The target was RPC9, a subunit of DNA-directed RNA polymerase III, from Leotiomycetes. Its binding site combined an extended N-terminal segment, which offered backbone for strand pairing, with a neighbouring group of helices bearing hydrophobic side chains.

Target sequence: MKILEAQSATLTNFEVYTHLKDVQTKHRTGGRRPGNLDNVMKELIQYLEEAPSPLAQKPCPYKEDTIRNLLEQLRPYDLTKAEILMIINHRPTSMENLNIIIEELELRFPDENEQWAIIDIVKEVLGAQDAEEMKQAMADNTEIAKKDEQKRQEDEKRRYDAMMMDE

Starting minibinder, 89 residues: QIFLFSFEVRARDGSRRPVRALLFLVRRPDDPDIADILVVIFEEDERGGRRRYLLPAFVMRVEADDDDELERDLRRYMRREVEEFLRRR

Structure prediction before any mutation:
């Protein structure tokens, strides 16, 4: 093996998630697969879909336009590509979380207003739901889906009962 | 082609960390000796079964004409890269 490019691209968690879902759909019916691949992929997808992952927000704010919009709003702050990737993936909505991503944050952005401006942009573009809000929204969506299925079944039964009574 | 590697690496603090590397390989139609590989490297939590990324997912480009040799080379390379990453902590 000869390595031509060790890292020709890096992917956001959203892009990896999209790829995993695509592989799960397209590859279930064919080809030789490593043992436990389906289980490993299921667990990775769950990791990305569940709190505290930013992709667990409901509604999920991550779309192709979202990333472009974030880049446009963050452009004045001269962030590295690696820092922007970590912002996209981890969505730092507190000063503590931003400090984890940007080394020596206070030296790099001495004006605290710039530090808060970055956080405000992240919240606005990538969402601001915390882990507890995401867990509650997921529980509510599950309950809504159950209610919708129950209502659909009740509607089907009413239509069946009405048809039987007409003759 | 999909590869799934499992190995244990020693972190700087001496702990043994179970790691998996999931690789999605696509050979180029115009030059089948060249492959693009999407690499996802993640830790396992033995007690909870939870996964988390060790580093951001990436694509690498390689030249290789033999899939068995490529698999062996990739396994060795991924182990080394994870060990290097964990050593820097």
């Amino acid at each position: 093996m000869k390595i031509l490019e060790a890292q020709s691209a890096t992917l956001t968690n959203f892009e990896v998630y999209t790829h995993l879902k695509d592989v799960q759909t397209k590859h279930r019916t064919g080809g030789r697969r490593p043992g436990n691949l389906d289980n490993v992929m299921k667990e990775l997808i769950q990791y990305l879909e569940e709190a505290p992952s930013p992709l667990a927000q409901k509604p999920c704010p991550y779309k192709e336009d979202t990333i472009r919009n974030l880049l446009e709003q963050l452009r004045p702050y001269d962030l590295t590509k690696a820092e922007i990737l970590m912002i996209i993936n981890h969505r730092p909505t507190s000063m503590e979380n931003l400090n984890i991503i940007i080394e020596e944050l206070e030296l790099r952005f001495p004006d605290e207003n710039e530090q808060w401006a970055i956080i405000d942009i992240v919240k606005e573009v990538l969402g601001a739901q915390d882990a507890e809000e995401m867990k509650q929204a997921m529980a509510d969506n599950t309950e809504i889906a159950k209610k919708d299925e129950q209502k659909r079944q009740e509607d089907e039964k009413r239509r069946y009962d009405a048809m039987m009574m007409d003759e | 082609q999909i590869f799934l590697f499992s190995f244990e690496v020693r972190a700087r603090d001496g702990s043994r960390r179970p790691v998996r590397a999931l690789l999605f390989l696509v050979r180029r139609p115009d030059d089948p000796d060249i492959a693009d590989i999407l690499v996802v490297i993640f830790e396992e939590d033995e007690r909870g079964g939870r996964r988390r990324y060790l580093l951001p997912a990436f694509v690498m480009r390689v030249e290789a004409d033999d899939d068995d040799e490529l698999e062996r080379d990739l396994r060795r390379y991924m182990r080394r890269e994870v060990e290097e990453f964990l050593r820097r902590r």

All structures and binding outcomes here were computed, and none came from an assay.

In the starting model, binder residues 57 to 63, mostly strand 5, paired with the target's N-terminal segment. Strands 1 to 4 faced the target's helices, while binder helix 1 covered target M1 and I3. Each trial was built on the best design so far, called the parent, and compared with it.

Trial 1 was R20→S, which shortened a strand 2 arginine that lay against target V40. The variant seemed, in the model, to bind about as strongly as the parent, so it was not kept. Serine made no lasting contact, while binder Y53 picked up target L44. The arginine's contact was probably minor or easily made up for.

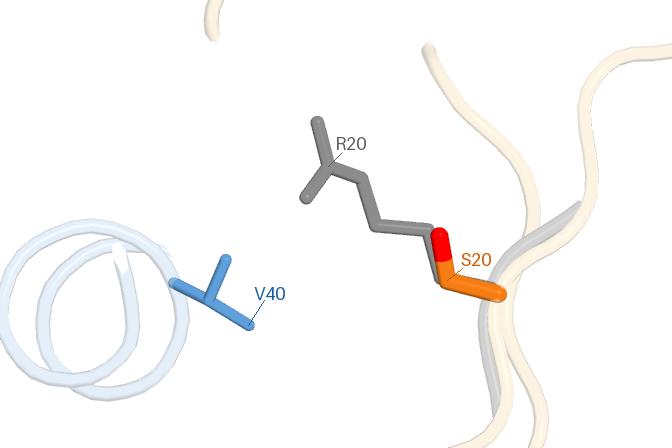
R20→S is shown beside target V40, with the old side chain in gray, the new one in orange and the target in blue. These views use one predicted model apiece and draw its polar contacts as dashes; the description keeps to bonds found in a majority of the models.

Trial 2, Y53→V, replaced a strand 4 tyrosine that rested on target N13. Afterwards the predicted affinity was essentially the same, and the parent stayed. Valine met target Y47 instead, suggesting that a small hydrophobic side chain could stand in for the ring in this background.

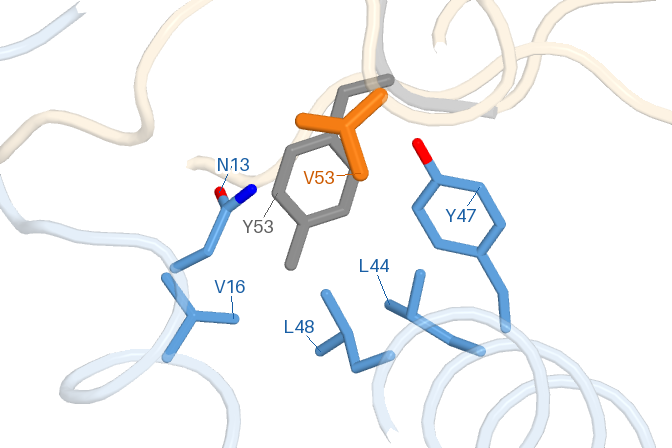
Y53→V is shown with target N13, V16, L44, Y47 and L48.

Trial 3 combined L22→W/Y53→L/L70→V. Binder L22, on strand 2, had grazed target L20, L37, M41 and L44; Y53 had touched target N13, and L70, on helix 1, target M1. The set was a loss for predicted binding. Tryptophan reached target V40, E43 and L44, leucine gained packing and a backbone hydrogen bond with target Y47, and valine hardly reached target M1. The binder shifted and let go of target P34, perhaps to accommodate the bulky tryptophan, though no replacement was isolated.

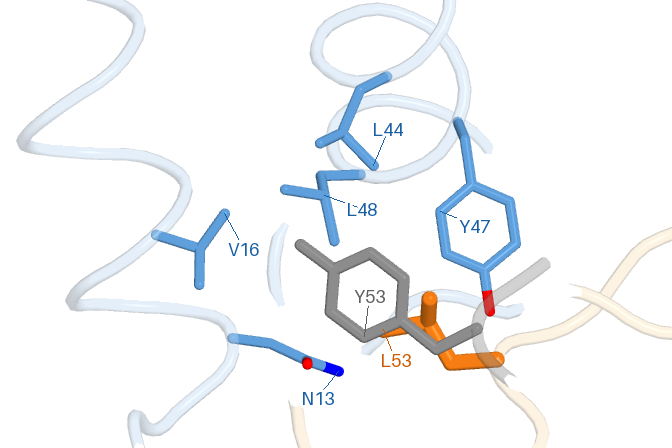
Y53→L is shown among target N13, V16, L44, Y47 and L48.

Trial 4, L22→Q, changed only the leucine that skimmed target L20, L37, M41 and L44. This variant was predicted to bind far less strongly than the parent, and no reliable complex emerged. Those neighbours were all nonpolar, so an amide would likely have given up water without finding hydrogen-bond partners.

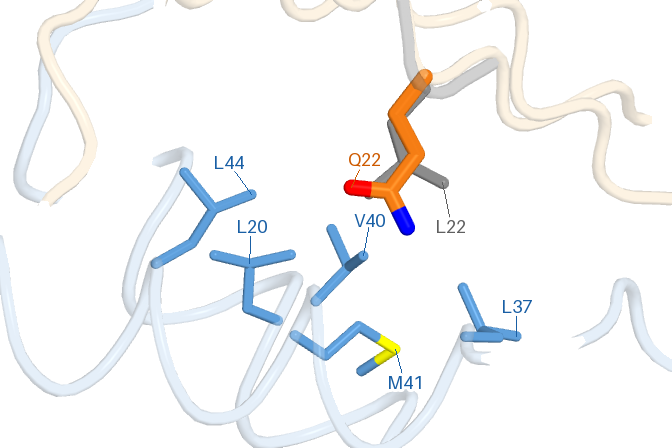
L22→Q is laid onto the parent's pose, beside target L20, L37, V40, M41 and L44.

Trial 5 was F24→A/F58→N/L70→M. On strand 2, F24 had contacted target H19, L20 and V23; on strand 5, F58 had covered target Q7 and T10; and L70 had met target M1. Computed affinity fell sharply, and the binder could not be placed with confidence. Removing aromatic rings from separate parts of the interface was a plausible cause, but their shares were unknown.

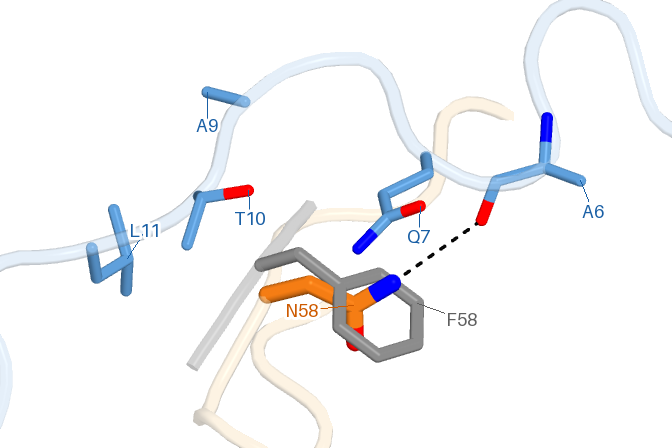
F58→N is shown with target A6, Q7, A9, T10 and L11.

Trial 6, L22→N, returned to the leucine loosely surrounded by target L20, L37, M41 and L44. It was a large loss for modelled binding. Asparagine touched target V40, strand 1 lost target P34, and a new salt bridge from binder R20 to target E43 did not compensate. Since asparagine is close to leucine in size, this result and the glutamine one pointed to polarity as the problem. Light contact did not mean a position was free to change.

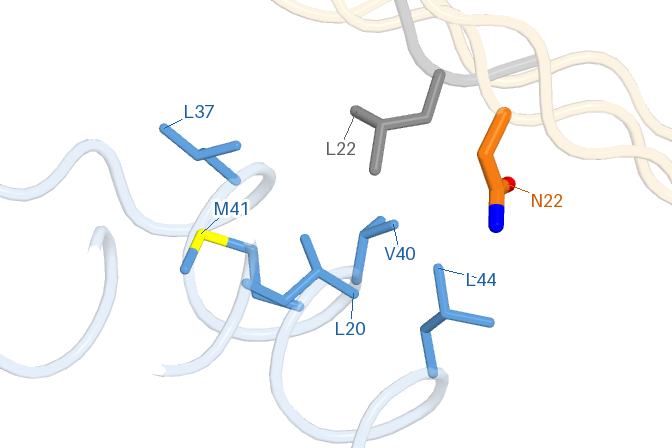
L22→N is shown among target L20, L37, V40, M41 and L44.

Trial 7, V40→I, enlarged a binder valine on strand 3 that only brushed target V16 and L44. The variant appeared to bind about as strongly as the parent in the prediction and was set aside. Isoleucine settled against target V16, so there was apparently room for the extra carbon but little reward.

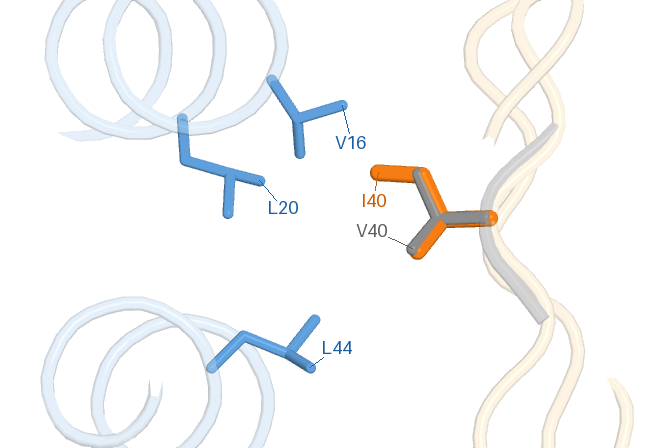
Binder V40→I is shown with target V16, L20 and L44.

Trial 8 made L22→W/R61→K/V62→W. Binder L22 had lightly touched the target's helices. On strand 5, R61 had paired its backbone with target L4 and E5, and V62 had sat against target M1 and I3. Predicted affinity was much lower afterwards, with no dependable pose. Lysine can make the same backbone bonds as arginine, so crowding by the tryptophans seemed the likelier explanation.

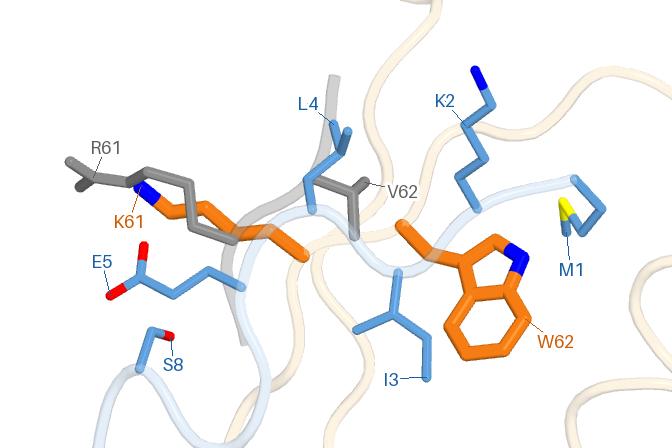
R61→K/V62→W is shown with target M1, K2, I3, L4, E5 and S8.

Trial 9 was F24→L/Y53→L/R61→P, altering the residues that met target H19, L20 and V23, target N13, and target L4 and E5, respectively. The combination cost predicted binding. Binder L24 kept only target V23, and L53 moved to target Y47. Proline touched target L4, E5 and S8 but lost the backbone bond to E5, as fits a residue with no amide hydrogen. Both thinner packing and interrupted pairing could have contributed.

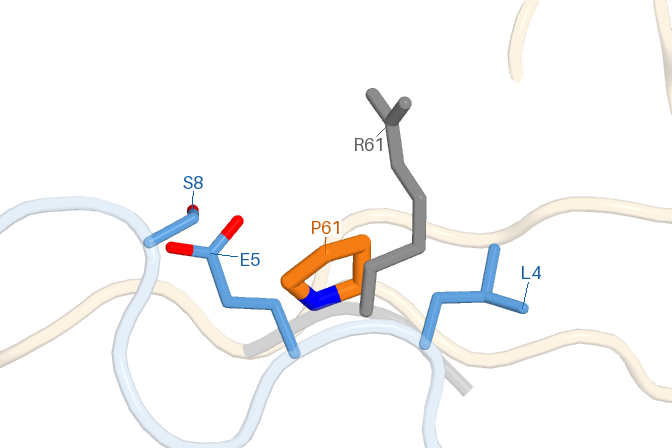
R61→P is shown beside target L4, E5 and S8.

Trial 10, M60→Y/R61→N/V62→W, rewrote the middle of strand 5. M60 had rested on target I3 and A6, R61 had paired with target L4 and E5, and V62 had touched target M1 and I3. The variant was modelled as binding far more weakly than the parent and gave no trustworthy pose. Large rings may have held the strands apart, and asparagine is also a poor strand former.

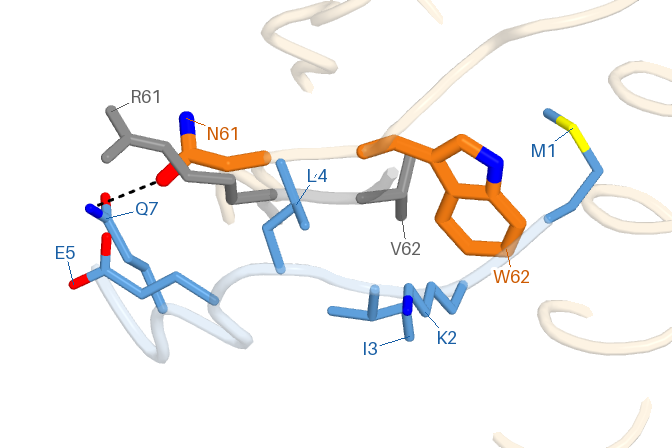
R61→N/V62→W is shown with target M1, K2, I3, L4, E5 and Q7.

Trial 11 was I2→T/V40→A/F58→A. Binder I2, on strand 1, had contacted target P34 and L37; binder V40 had grazed target V16 and L44; and F58 had covered target Q7 and T10. Expected affinity dropped steeply, leaving no convincing complex to inspect. Each replacement removed nonpolar surface, which might have weakened the interface, the binder's own sheet, or both.

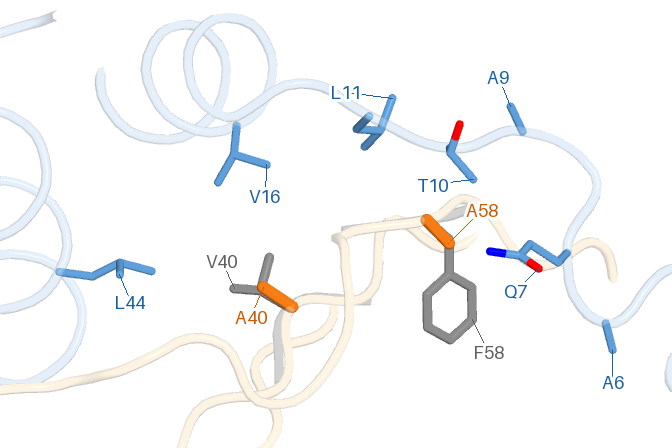
V40→A/F58→A is shown with target A6, Q7, A9, T10, L11, V16 and L44.

Trial 12, L4→K, replaced the binder's strand 1 leucine that lay on target P34 and V40. It was a heavy loss for predicted binding, and the pose became uncertain. The likely reason was the cost of bringing a charged group onto a nonpolar patch.

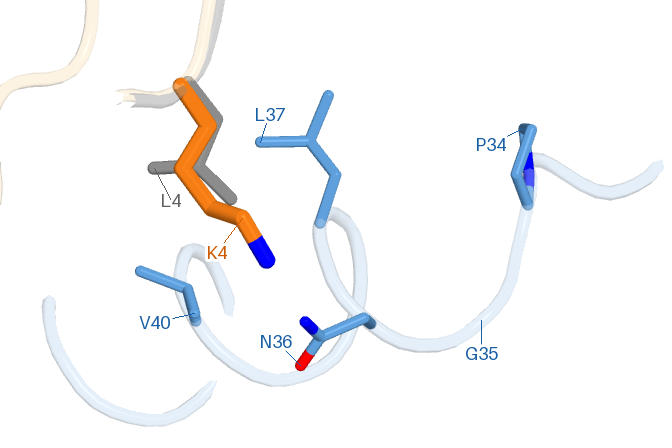
Binder L4→K is shown with target P34, G35, N36, L37 and V40.

Trial 13, R52→L, changed a strand 4 arginine that scarcely reached target Y47. The variant was predicted to bind more strongly and became the parent. Leucine nestled against target E43 and Y47, although binder R51 lost its salt bridge to target E43 and binder Y77 lost target M1. A compact hydrophobic group on the tyrosine ring was apparently worth more than those contacts.

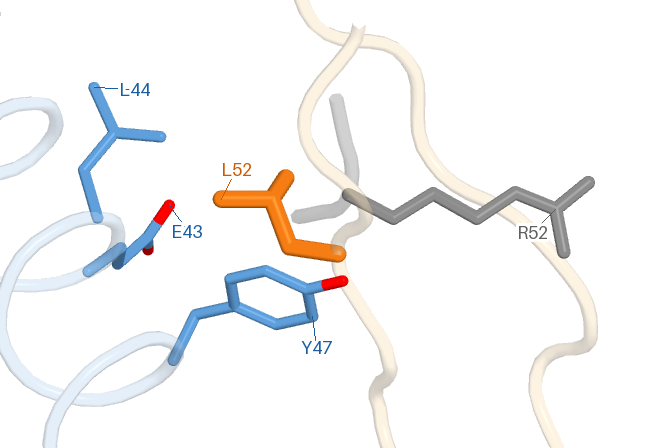
R52→L is shown with target E43, L44 and Y47.

Trial 14 added I2→E/L38→I/A64→I. In this parent, I2 touched target L37, L38 on strand 3 touched target L11 and H19, and loop residue A64 brushed target M1. Computed affinity rose, and all three replacements were carried forward. Glutamate formed a salt bridge with target R33 while still touching target L37, I38 kept the leucine's partners, and I64 made no steady contact. Binder L22 and F24 also gained packing on target L37 and M41, respectively, though binder E44 came near the like-charged target E43. The salt bridge was an attractive explanation but was never tested alone.

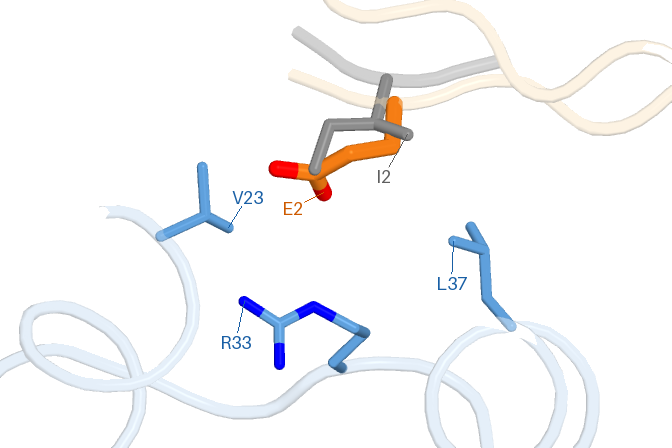
I2→E is shown with target V23, R33 and L37.

Trial 15 was R20→S/Y53→Q/V62→I. By now R20 only skimmed target V40 and Y53 only skimmed target Y47, while V62 still lay on target M1 and I3. In the model, the variant seemed to bind far less strongly than the parent. Serine had no stable partner, glutamine grazed target N13, and isoleucine kept only target M1. The binder shifted and lost its salt bridge to target R33, suggesting a disturbance well beyond the replaced residues.

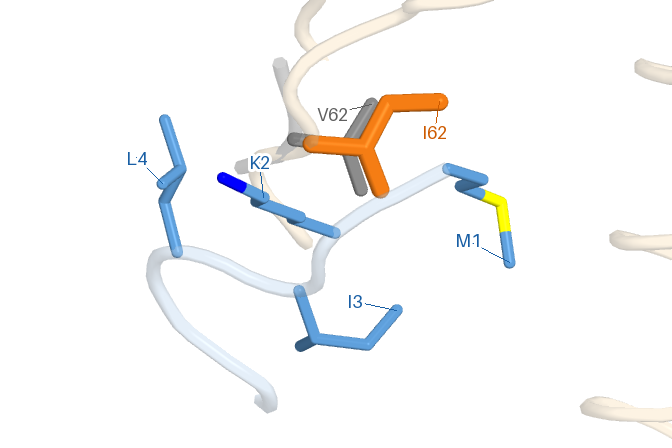
V62→I is shown beside target M1, K2, I3 and L4.

Trial 16 made Y53→Q alone, at the tyrosine that lightly touched target Y47. Predicted affinity was far lower. Glutamine barely met target N13, binder L52 lost target E43, and the salt bridge to target R33 disappeared again. This replacement could therefore have accounted for the previous result. The tyrosine's slight contact did not explain so large a drop; since valine had been tolerated earlier, a hydrophobic, strand-favoring residue may have been supporting the binder's sheet.

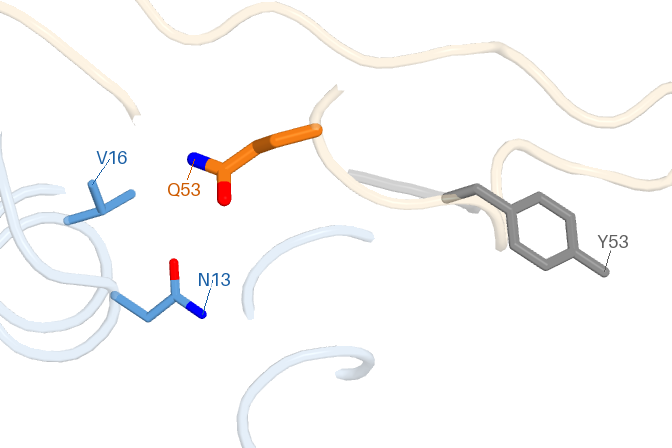
Y53→Q is shown with target N13 and V16, with the parent laid onto the new pose.

Trial 17 combined E8→R/Y53→R/V62→I. Binder E8, on strand 1, had no regular target partner, Y53 grazed target Y47, and V62 contacted target M1 and I3. The set was a loss for computed binding. Neither arginine engaged the target, and isoleucine kept the valine's partners. Elsewhere, binder E2, L22 and L54 lost target R33, L37 and L48, respectively, so the effect was probably indirect.

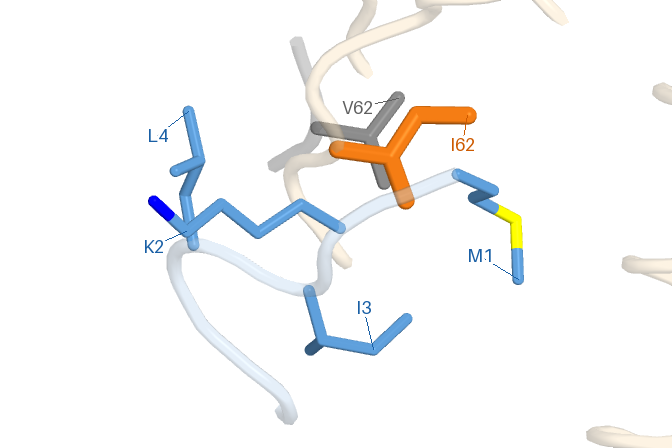
V62→I is shown with target M1, K2, I3 and L4.

Trial 18 was A57→V/M60→L/L74→Q. Loop residue A57 had shared a backbone hydrogen bond with target L11, M60 had covered target I3 and A6, and L74, on helix 1, had touched target M1. The variant was expected to bind much less strongly than the parent. Valine kept the bond and added packing on target L11 and V16, leucine lost target I3, and glutamine still met target M1. Binder R61 lost a salt bridge to target E5, and binder D65 a hydrogen bond to target M1. A poorer fit around the target's N-terminus may have outweighed the new contacts.

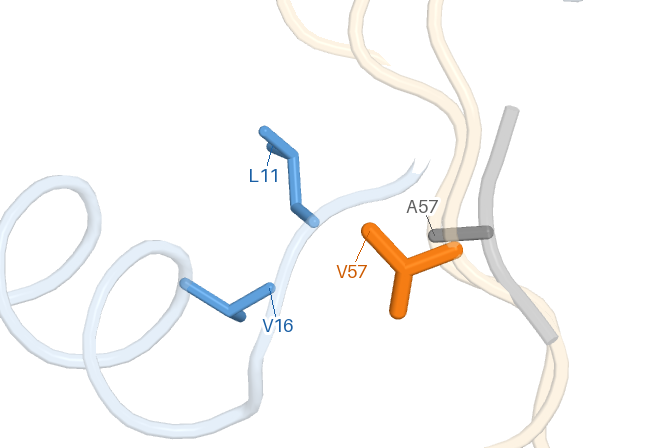
A57→V is shown with target L11 and V16, with the parent laid onto the new pose.

The best design was the one from trial 14. It carried I2→E/L38→I/R52→L/A64→I, had a confidently modelled interface, and was predicted to bind far better than the starting design.

Final sequence: QEFLFSFEVRARDGSRRPVRALLFLVRRPDDPDIADIIVVIFEEDERGGRRLYLLPAFVMRVEIDDDDELERDLRRYMRREVEEFLRRR

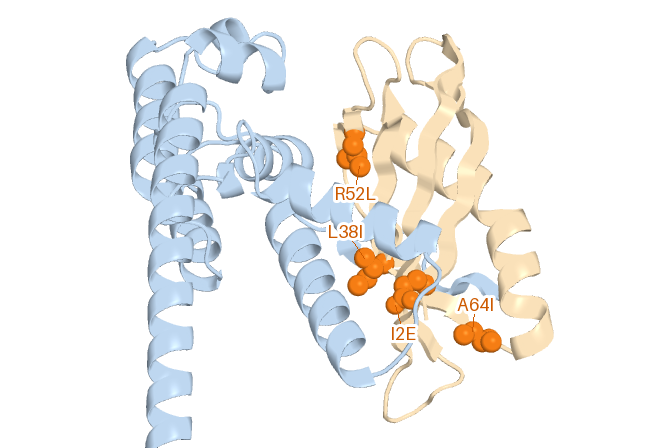
The whole final complex is shown with the target in pale blue, the binder in pale orange and the side chains that differ from the start as orange spheres.

Taken together, the predictions favored a binder whose residues 57, 59, 61 and 63 paired backbone to backbone with the target's N-terminal segment. Moderately sized hydrophobic residues, M60 and V62, joined helix residues L74 and Y77 in covering target M1 and I3. Against the target's helices, the models favored nonpolar binder side chains: leucine at 4 and 22, phenylalanine at 24 and 42, leucine or isoleucine at 38, and valine or isoleucine at 40. Leucine at 52, against target Y47, was the only gain shown by a single replacement. Glutamate at 2, near target R33, belonged to a favorable combination.

The predictions argued most directly against polar amides at binder position 22, lysine at 4 and glutamine at 53, where tyrosine or, in the starting background, valine served better. With less certainty, because the replacements came in groups, they also disfavored proline or added bulky rings in the pairing strand, and removal of the aromatic side chains at binder positions 24 and 58.